Side-chain substitutions in an antibody Fv modeled against an iron-only hydrogenase system regulator

The target is a bacterial iron-only hydrogenase system regulator, or possibly one domain of it. The site is a helical surface together with a neighboring strand and loops. All structures and binding outcomes described here are predictions from modeled complexes, not measurements.

Target sequence: MDSRVSVISIIIKDEEAAGTVNELLHEFRQYIVGRMGIPYRERKVSIISVVLDAPGDVTSSLSGKLGMIDGVSAKTLTAKM

Starting Fv: VH: EVQLVQSGAEVKKPGESLKISCKGSGYDFKLQFIGWVRQMPGEGLEWLGIIDLDKGRTKYSPSFQGQVTISVDKSINTAYLHWSSLKASDTAMYFCARQVYYTDDDDDDSGFYDPWGQGTLVTVSS VL: EIQMTQSPSTLSASVGDRVTITCRASQSVDSNLAWYQQKPGKAPKLLIYKASSLESGVPSRFSASGSGTEFTLTISGLQPDDFATYYCQQTEYYPLAFGQGTKVEIK

Predicted starting complex, target first:
């Protein structure tokens, strides 16, 4: 499977989930090109954008794993290249 | 080719427990999710729950919470559905299926089940 | 929990007919909806993912559309192989949910 560039947008509504999200991102670190995080205290959420360069099944798996964490939502955009 | 093979049909009595296996092949176990679906005779599909095969994290249908447990044995690439105390109304065909999350050029993710196991018929009678 | 309601529950049709099955969600599921075909004694088979995308190997007479709360599956030029039960499934929110099914019968 060919590698593709993707962005995963992650919204963490439950502060207790942040550790689980970060642990999961660490496990996939070999595919992560970059990440940016914003703790947005006014709305009591944390927002993480993660850029991956990975095979599609790897990106899909990470997105699905994030979605199974209570208090976390994730959406993925894959670049046409 | 991804394949899911389920354990064979079972005949049980009320109060007995159930353990159905779903053995997968043709995929990277670390990346995959297995969902479980029930179909009572002549009725529709009921979602029971899902497991992350690598992490063991589960989500259950609230309708079946406390009655069903989903687990995995990573050493043999097998997911299990365990039902702690069967009732006659639990007579059904039980399916496992791989949940695939789709990512493409669009903005949205979408999940679906493909492939499905062949089904395991469980009959619970006095 | 999201409720998925299909209509009709049963549909009688002839070979060559155009049939339409609808699926309604109790709240928006965006485009995270799949359609499955199931024949008696068999496991369901994926037809449509992401509301409108045709799975590989599915005949082009199948099509689907919709987003939000209203979705349709259309079979243009019904064939003998198409007599089966069809299910929608929302995949946006846990717990996941199927519609109750639509049985497409000959005649």
């Amino acid at each position: 499977m060919d590698s593709r560039v993707s962005v995963i947008s992650i919204i963490i509504k439950d502060e207790e989930a942040a550790g689980t999200v970060n642990e999961l991102l660490h496990e996939f670190r070999q595919y992560i090109v970059g990440r940016m995080g914003i703790p947005y205290r006014e709305r009591k959420v944390s927002i993480i954008s993660v850029v991956l360069d990975a095979p599609g099944d790897v990106t899909s798996s990470l997105s699905g794993k994030l979605g199974m964490i209570d208090g976390v939502s994730a959406k993925t955009l894959t670049a046409k290249m | 080719e991804v394949q899911l093979v389920q354990s064979g049909a079972e005949v049980k009595k009320p109060g007995e427990s159930l353990k159905i296996s779903c053995k997968g092949s043709g995929y990277d176990f670390k990346l995959q999710f297995i969902g479980w679906v029930r179909q009572m005779p002549g009725e529709g599909l009921e979602w029971l729950g899902i497991i992350d095969l690598d992490k063991g994290r589960t989500k259950y249908s609230p309708s079946f919470q406390g009655q069903v447990t989903i687990s995995v044995d990573k050493s043999i690439n097998t997911a299990y559905l365990h039902w702690s105390s069967l009732k006659a109304s639990d007579t059904a065909m039980y399916f496992c299926a791989r949940q695939v999350y789709y990512t493409d050029d669009d903005d949205d993710d979408s999940g679906f089940y493909d492939p499905w196991g062949q089904g395991t018929l469980v009959t619970v009678s006095s | 929990e999201i409720q998925m309601t299909q209509s009709p529950s049963t549909l009688s049709a002839s070979v060559g007919d155009r049939v339409t099955i609808t699926c309604r969600a109790s709240q928006s599921v965006d485009s995270n909806l799949a359609w499955y075909q199931q024949k008696p004694g068999k496991a369901p088979k994926l037809l449509i993912y992401k509301a409108s995308s045709l799975e590989s190997g599915v005949p082009s007479r199948f099509s689907a559309s919709g987003s939000g709360t209203e979705f349709t599956l259309t079979i243009s030029g019904l064939q003998p192989d198409d007599f089966a039960t069809y299910y929608c499934q929302q995949t946006e929110y846990y717990p996941l949910a199927f519609g109750q099914g639509t049985k497409v019968e000959i005649k």

Residues are numbered sequentially along each chain. Binder residues are marked VH or VL, and the residues they contact belong to the target. Each design is built on and compared with the current lead, initially the starting Fv.

The first design, VH F33W, alters a CDR-H1 phenylalanine that lies against target G64, K65 and M68. The binder bearing it is predicted to stick to the target far worse than the current lead. The model finds no reliable placement for the complex, so new contacts cannot be described. The larger indole may simply not fit so close to the helix.

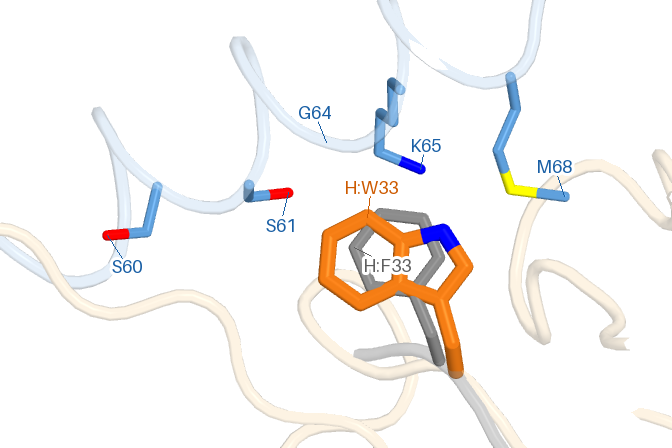
VH F33W near target G64, K65 and M68, with the old side chain in gray, the new one in orange and target residues in blue. Only one of the repeated predictions is pictured each time, with dashes for its possible hydrogen bonds; some don't hold up in repeat predictions, and the text doesn't count them.

The design VH K59W + VL Y94I changes two residues that touch target M68, the lysine also forming a salt bridge with target D70. Judged against the current lead, its predicted hold is much looser. No dependable binding arrangement emerges. Tryptophan cannot keep the salt bridge and isoleucine offers M68 no ring, but this design cannot separate the two effects.

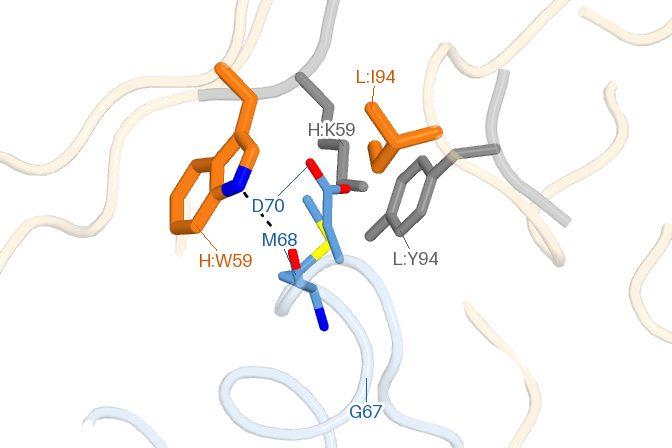
VH K59W + VL Y94I near target G67, M68 and D70.

In VH D52E + D105L, the first aspartate makes a salt bridge with target K65 and the second, in CDR-H3, rests against target K80. The result is a loss of predicted affinity. VH E52 keeps the salt bridge and also reaches M68, while VH L105 only grazes R4, T78, A79 and K80. Removing an acid from this basic neighborhood could be costly, as could crowding K65 with a longer one.

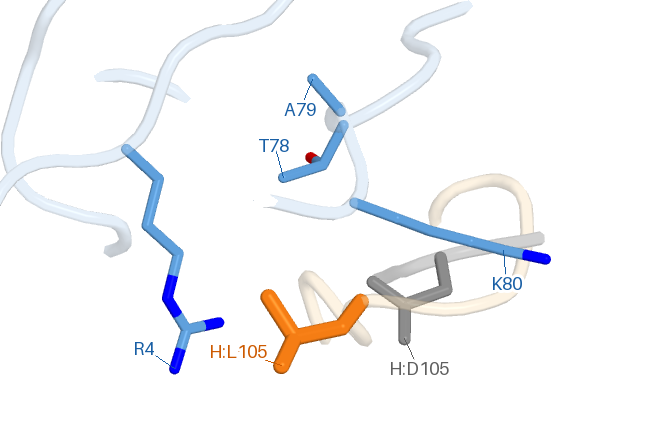
VH D105L near target R4, T78, A79 and K80.

VH K59Y changes the lysine that meets target M68 and D70, this time on its own. The modeled grip loosens sharply, and the complex cannot be placed with confidence. Both aromatic replacements therefore fare badly, and this one needs no VL change to do so. The position probably requires a slender chain beside M68 with a positive tip for D70.

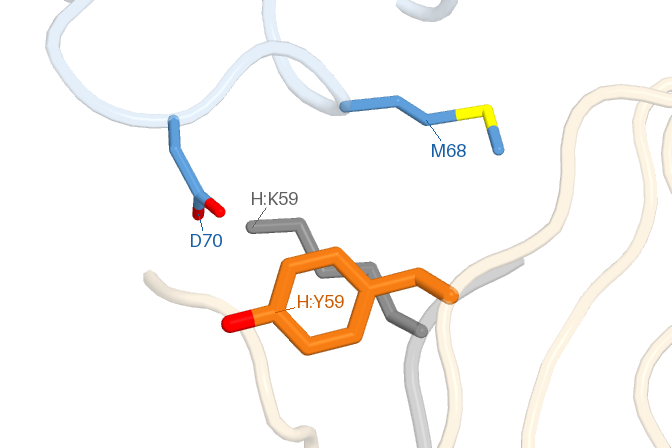
VH K59Y near target M68 and D70.

VH L31F replaces a CDR-H1 leucine that touches target D57, V58 and S61 and makes a backbone hydrogen bond to S61. The substitution is predicted to make the Fv bind worse. The phenylalanine reaches F28 and stays against V58 and S61, but the D57 contact and the hydrogen bond disappear. The ring may push the loop away from its position on the helix.

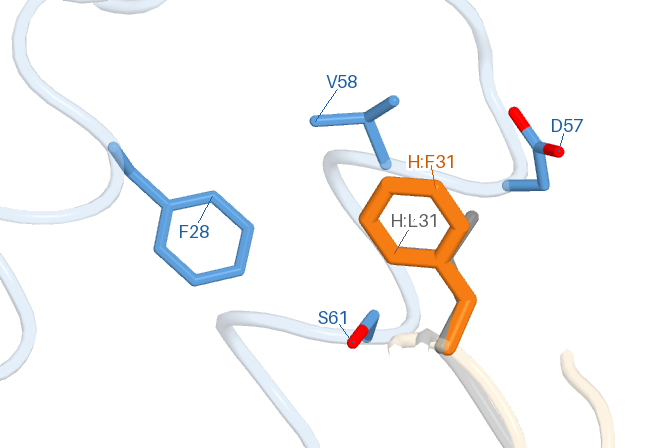
VH L31F near target F28, D57, V58 and S61.

VH R57L replaces a CDR-H2 arginine lying against target M68. This binder is expected to stick less well than the current lead. The leucine merely brushes K65 and M68, and although VH F33 gains contact with S61, VH D54 loses its salt bridge to K65. Leucine would ordinarily suit methionine, but here it seems too short to cover M68 as arginine does.

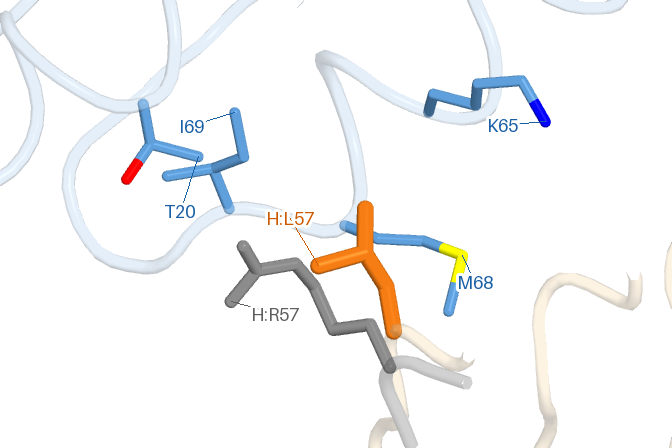
VH R57L near target K65, M68 and I69.

VH D107G removes a CDR-H3 side chain in only glancing contact with target K75, T76 and L77. The computed hold is neither appreciably firmer nor looser, and the substitution is not kept. Glycine just skims T76, and VH D52 loses some packing against K65. The aspartate side chain apparently contributes little.

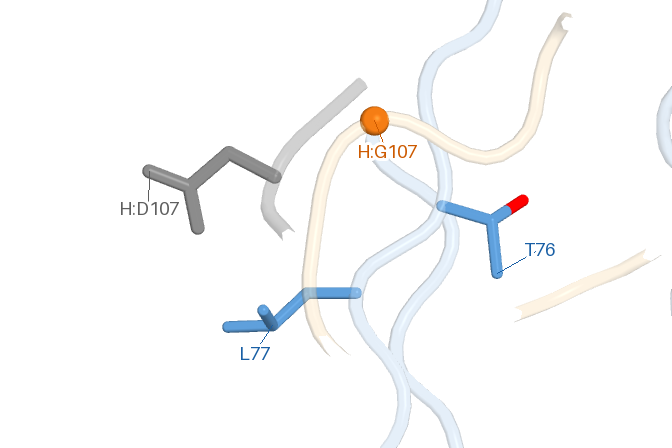
VH D107G near target T76 and L77.

VH K55E reverses the charge of a CDR-H2 lysine that forms a salt bridge with target E27. Predicted affinity falls. The new glutamate sits close to E27, so attraction presumably gives way to repulsion, in a spot where VH D54 already brings a negative charge.

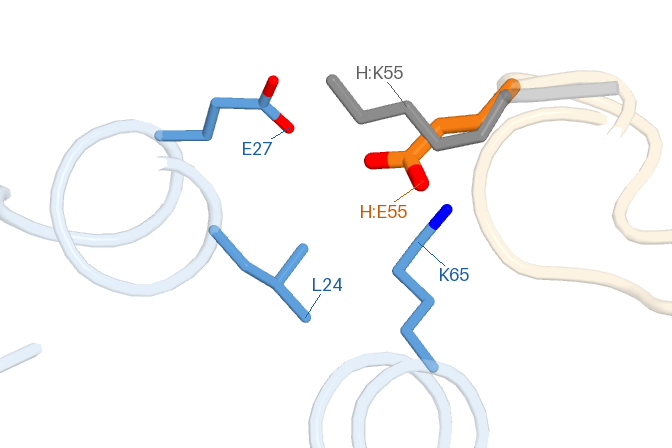
VH K55E near target L24, E27 and K65.

VH D109N alters a CDR-H3 aspartate that touches target K75 and T76 and hydrogen-bonds to S63 and the T76 backbone. The predicted grip tightens, and this design becomes the current lead. The asparagine stays against K75 and bonds to the backbone of A74, while VH D107 gains a main-chain hydrogen bond with T76. Packing of VH D52 against K65 and of VH D105 against K80 is lost. An amide can donate as well as accept hydrogen bonds, which may suit the exposed strand backbone better than a carboxylate does.

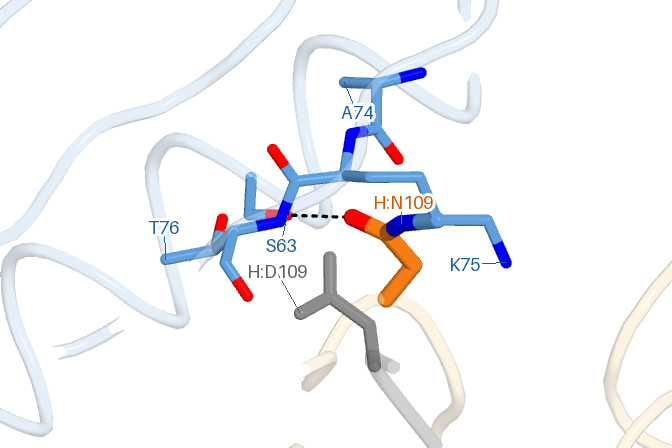
VH D109N near target S63, A74, K75 and T76.

VH Q99R + Y101M changes a glutamine with no persistent target contact and a tyrosine lying against target S60 and G64. Together they make the Fv bind better in the model, and both are carried forward. VH R99 also lacks a steady contact, while VH M101 touches S60 and forms a backbone hydrogen bond to it. The hydrogen bonds from VH D107 to T76 and VH N109 to A74 are lost. Flexible methionine may settle against the helix more easily, but an indirect effect of the arginine is also possible, so neither can be credited alone.

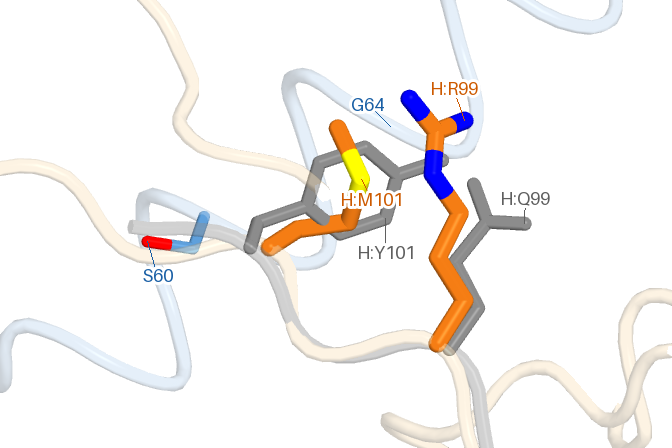
VH Q99R + Y101M near target S60 and G64.

VH T103W replaces a CDR-H3 threonine that, in the current lead, makes a backbone hydrogen bond to target R4. The resulting binder is predicted to stick less well. Tryptophan lies against T59, T76 and T78, but the bond to R4 is gone. Burying these partly polar threonines under a large ring may not repay that loss.

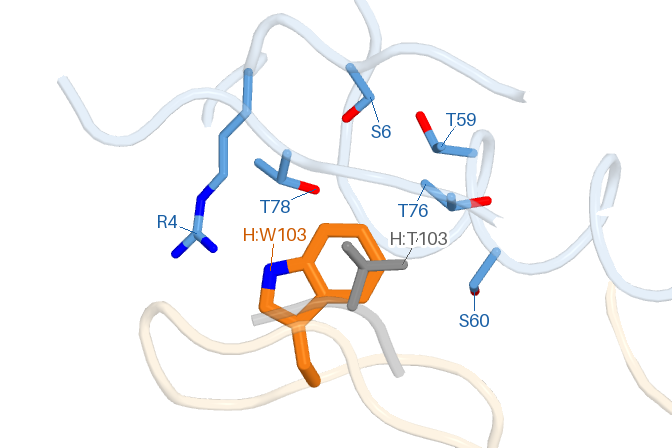
VH T103W near target R4, T59, T76 and T78, with the previous binder superimposed on the new pose.

VH F33L returns to the phenylalanine against target G64, K65 and M68. Its modeled hold is firmer, making it the current lead. Leucine retains G64 and M68, while VH L31 gains contact with F28, VH D52 with K65 and VH M101 with S63. VH D54 loses its salt bridge to K65, and VH R57 a contact with I69. Taken with the tryptophan result, this suggests that a smaller side chain lets the surrounding loops sit closer to the helix.

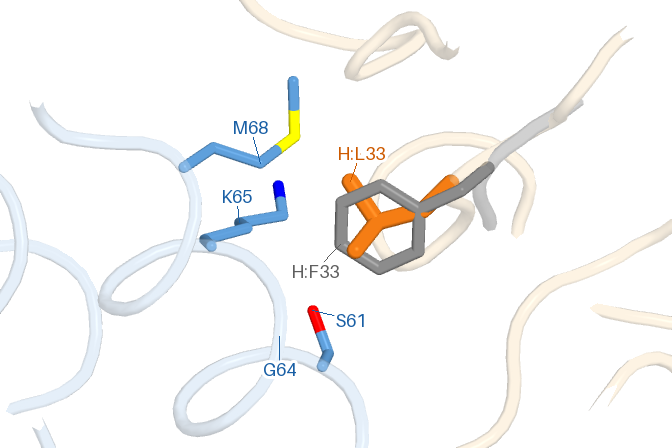
VH F33L near target S61, G64, K65 and M68.

VH T58F enlarges a CDR-H2 residue at the fringe of target M68. Predicted affinity is about level with the current lead, which is retained. The phenylalanine is just as marginal to M68, although VH T103 shows its backbone hydrogen bond to R4 again. The extra hydrophobic surface probably finds little to cover.

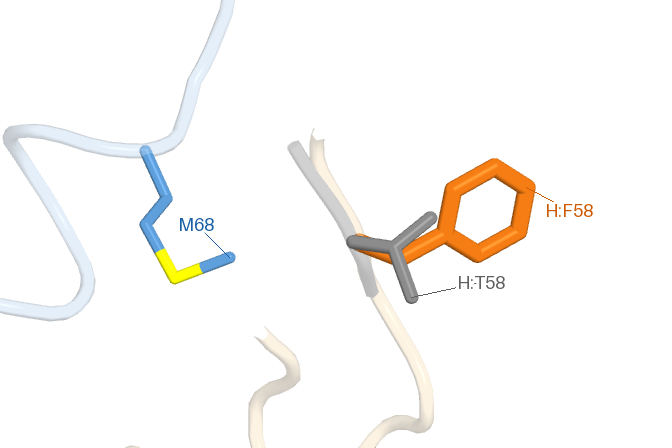
VH T58F near target M68.

VH D108Y replaces a CDR-H3 aspartate that only brushes target T76 and L77. The computed grip tightens, and the substitution joins the current lead. Tyrosine rests against K75 and L77. Its ring likely covers the leucine and the aliphatic stem of the lysine, a surface that a short, charged side chain leaves unused.

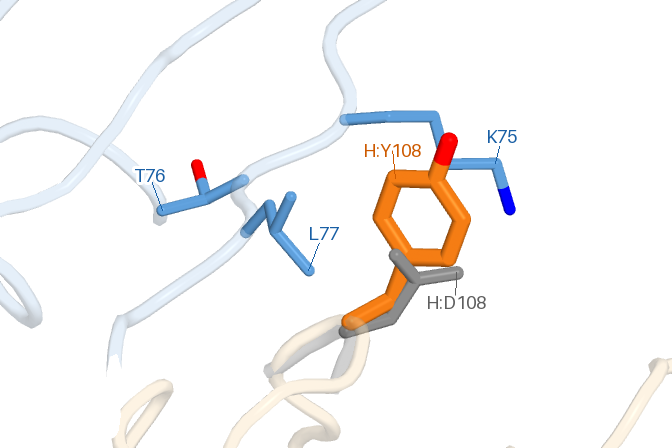
VH D108Y near target K75, T76 and L77.

VH L33Y replaces the leucine now lying against target G64 and M68. It is predicted to make the Fv bind far worse and is not kept. Tyrosine retains both contacts and hydrogen-bonds to the backbone of S61 and K65, while the VH D54 salt bridge to K65 and the VH R57 contact with I69 return. However, VH L31 loses its contact with F28 and its hydrogen bond to S61, and VH I50 parts from M68. As inferred for the other rings here, bulk appears to hold neighboring residues off the target, and the added hydrogen bonds do not compensate.

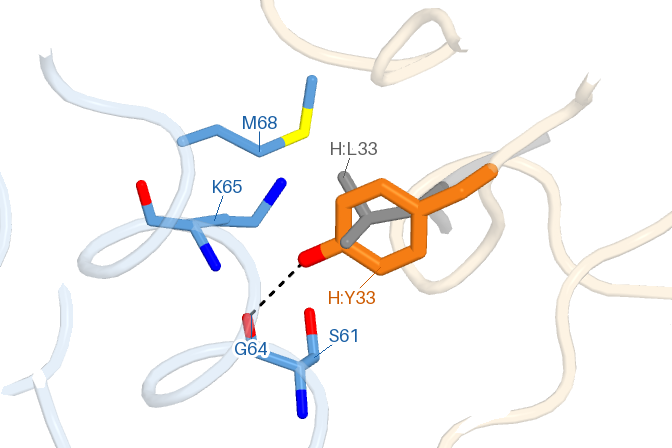
VH L33Y near target S61, G64, K65 and M68.

The best design overall is VH F33L + Q99R + Y101M + D108Y + D109N, with VL unchanged. It is predicted to bind far better than the starting Fv, and its interface is modeled with confidence.

Final Fv: VH: EVQLVQSGAEVKKPGESLKISCKGSGYDFKLQLIGWVRQMPGEGLEWLGIIDLDKGRTKYSPSFQGQVTISVDKSINTAYLHWSSLKASDTAMYFCARRVMYTDDDDYNSGFYDPWGQGTLVTVSS VL: EIQMTQSPSTLSASVGDRVTITCRASQSVDSNLAWYQQKPGKAPKLLIYKASSLESGVPSRFSASGSGTEFTLTISGLQPDDFATYYCQQTEYYPLAFGQGTKVEIK

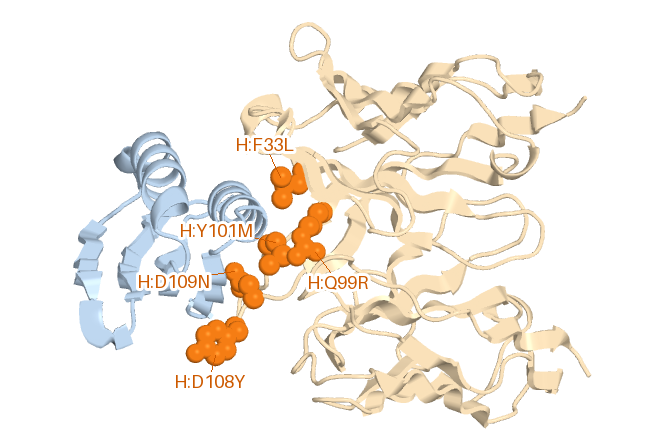
The final complex, with the target in pale blue, the binder in pale orange and side chains that differ from the start as orange spheres.

On the helical face, the predictions favor compact or flexible hydrophobic side chains: leucine at VH 31 against target F28, D57, V58 and S61, and leucine at VH 33 against G64 and M68. VH M101 lies against S60 and S63, though it is tested only alongside VH R99. Target M68 is also enclosed by VH I50, R57 and K59 and by VL Y94, with the long arginine preferred to leucine at VH 57. Complementary charges surround this patch, pairing VH K55 with target E27, VH K59 with D70, VH D52 with K65, and VL D30 and E92 with K75.

Along the target strand, the predictions favor an aromatic residue at VH 108 against K75 and L77, and a neutral amide at VH 109. In the final model, VH N109 hydrogen-bonds to T76 and T78, VH D107 to the T78 backbone and VH D106 to the K80 backbone. The substitutions tried at VH 58 and 107 make little predicted difference. The models argue against aromatic rings at VH 31, 33 and 59, tryptophan at VH 103 and a negative charge at VH 55.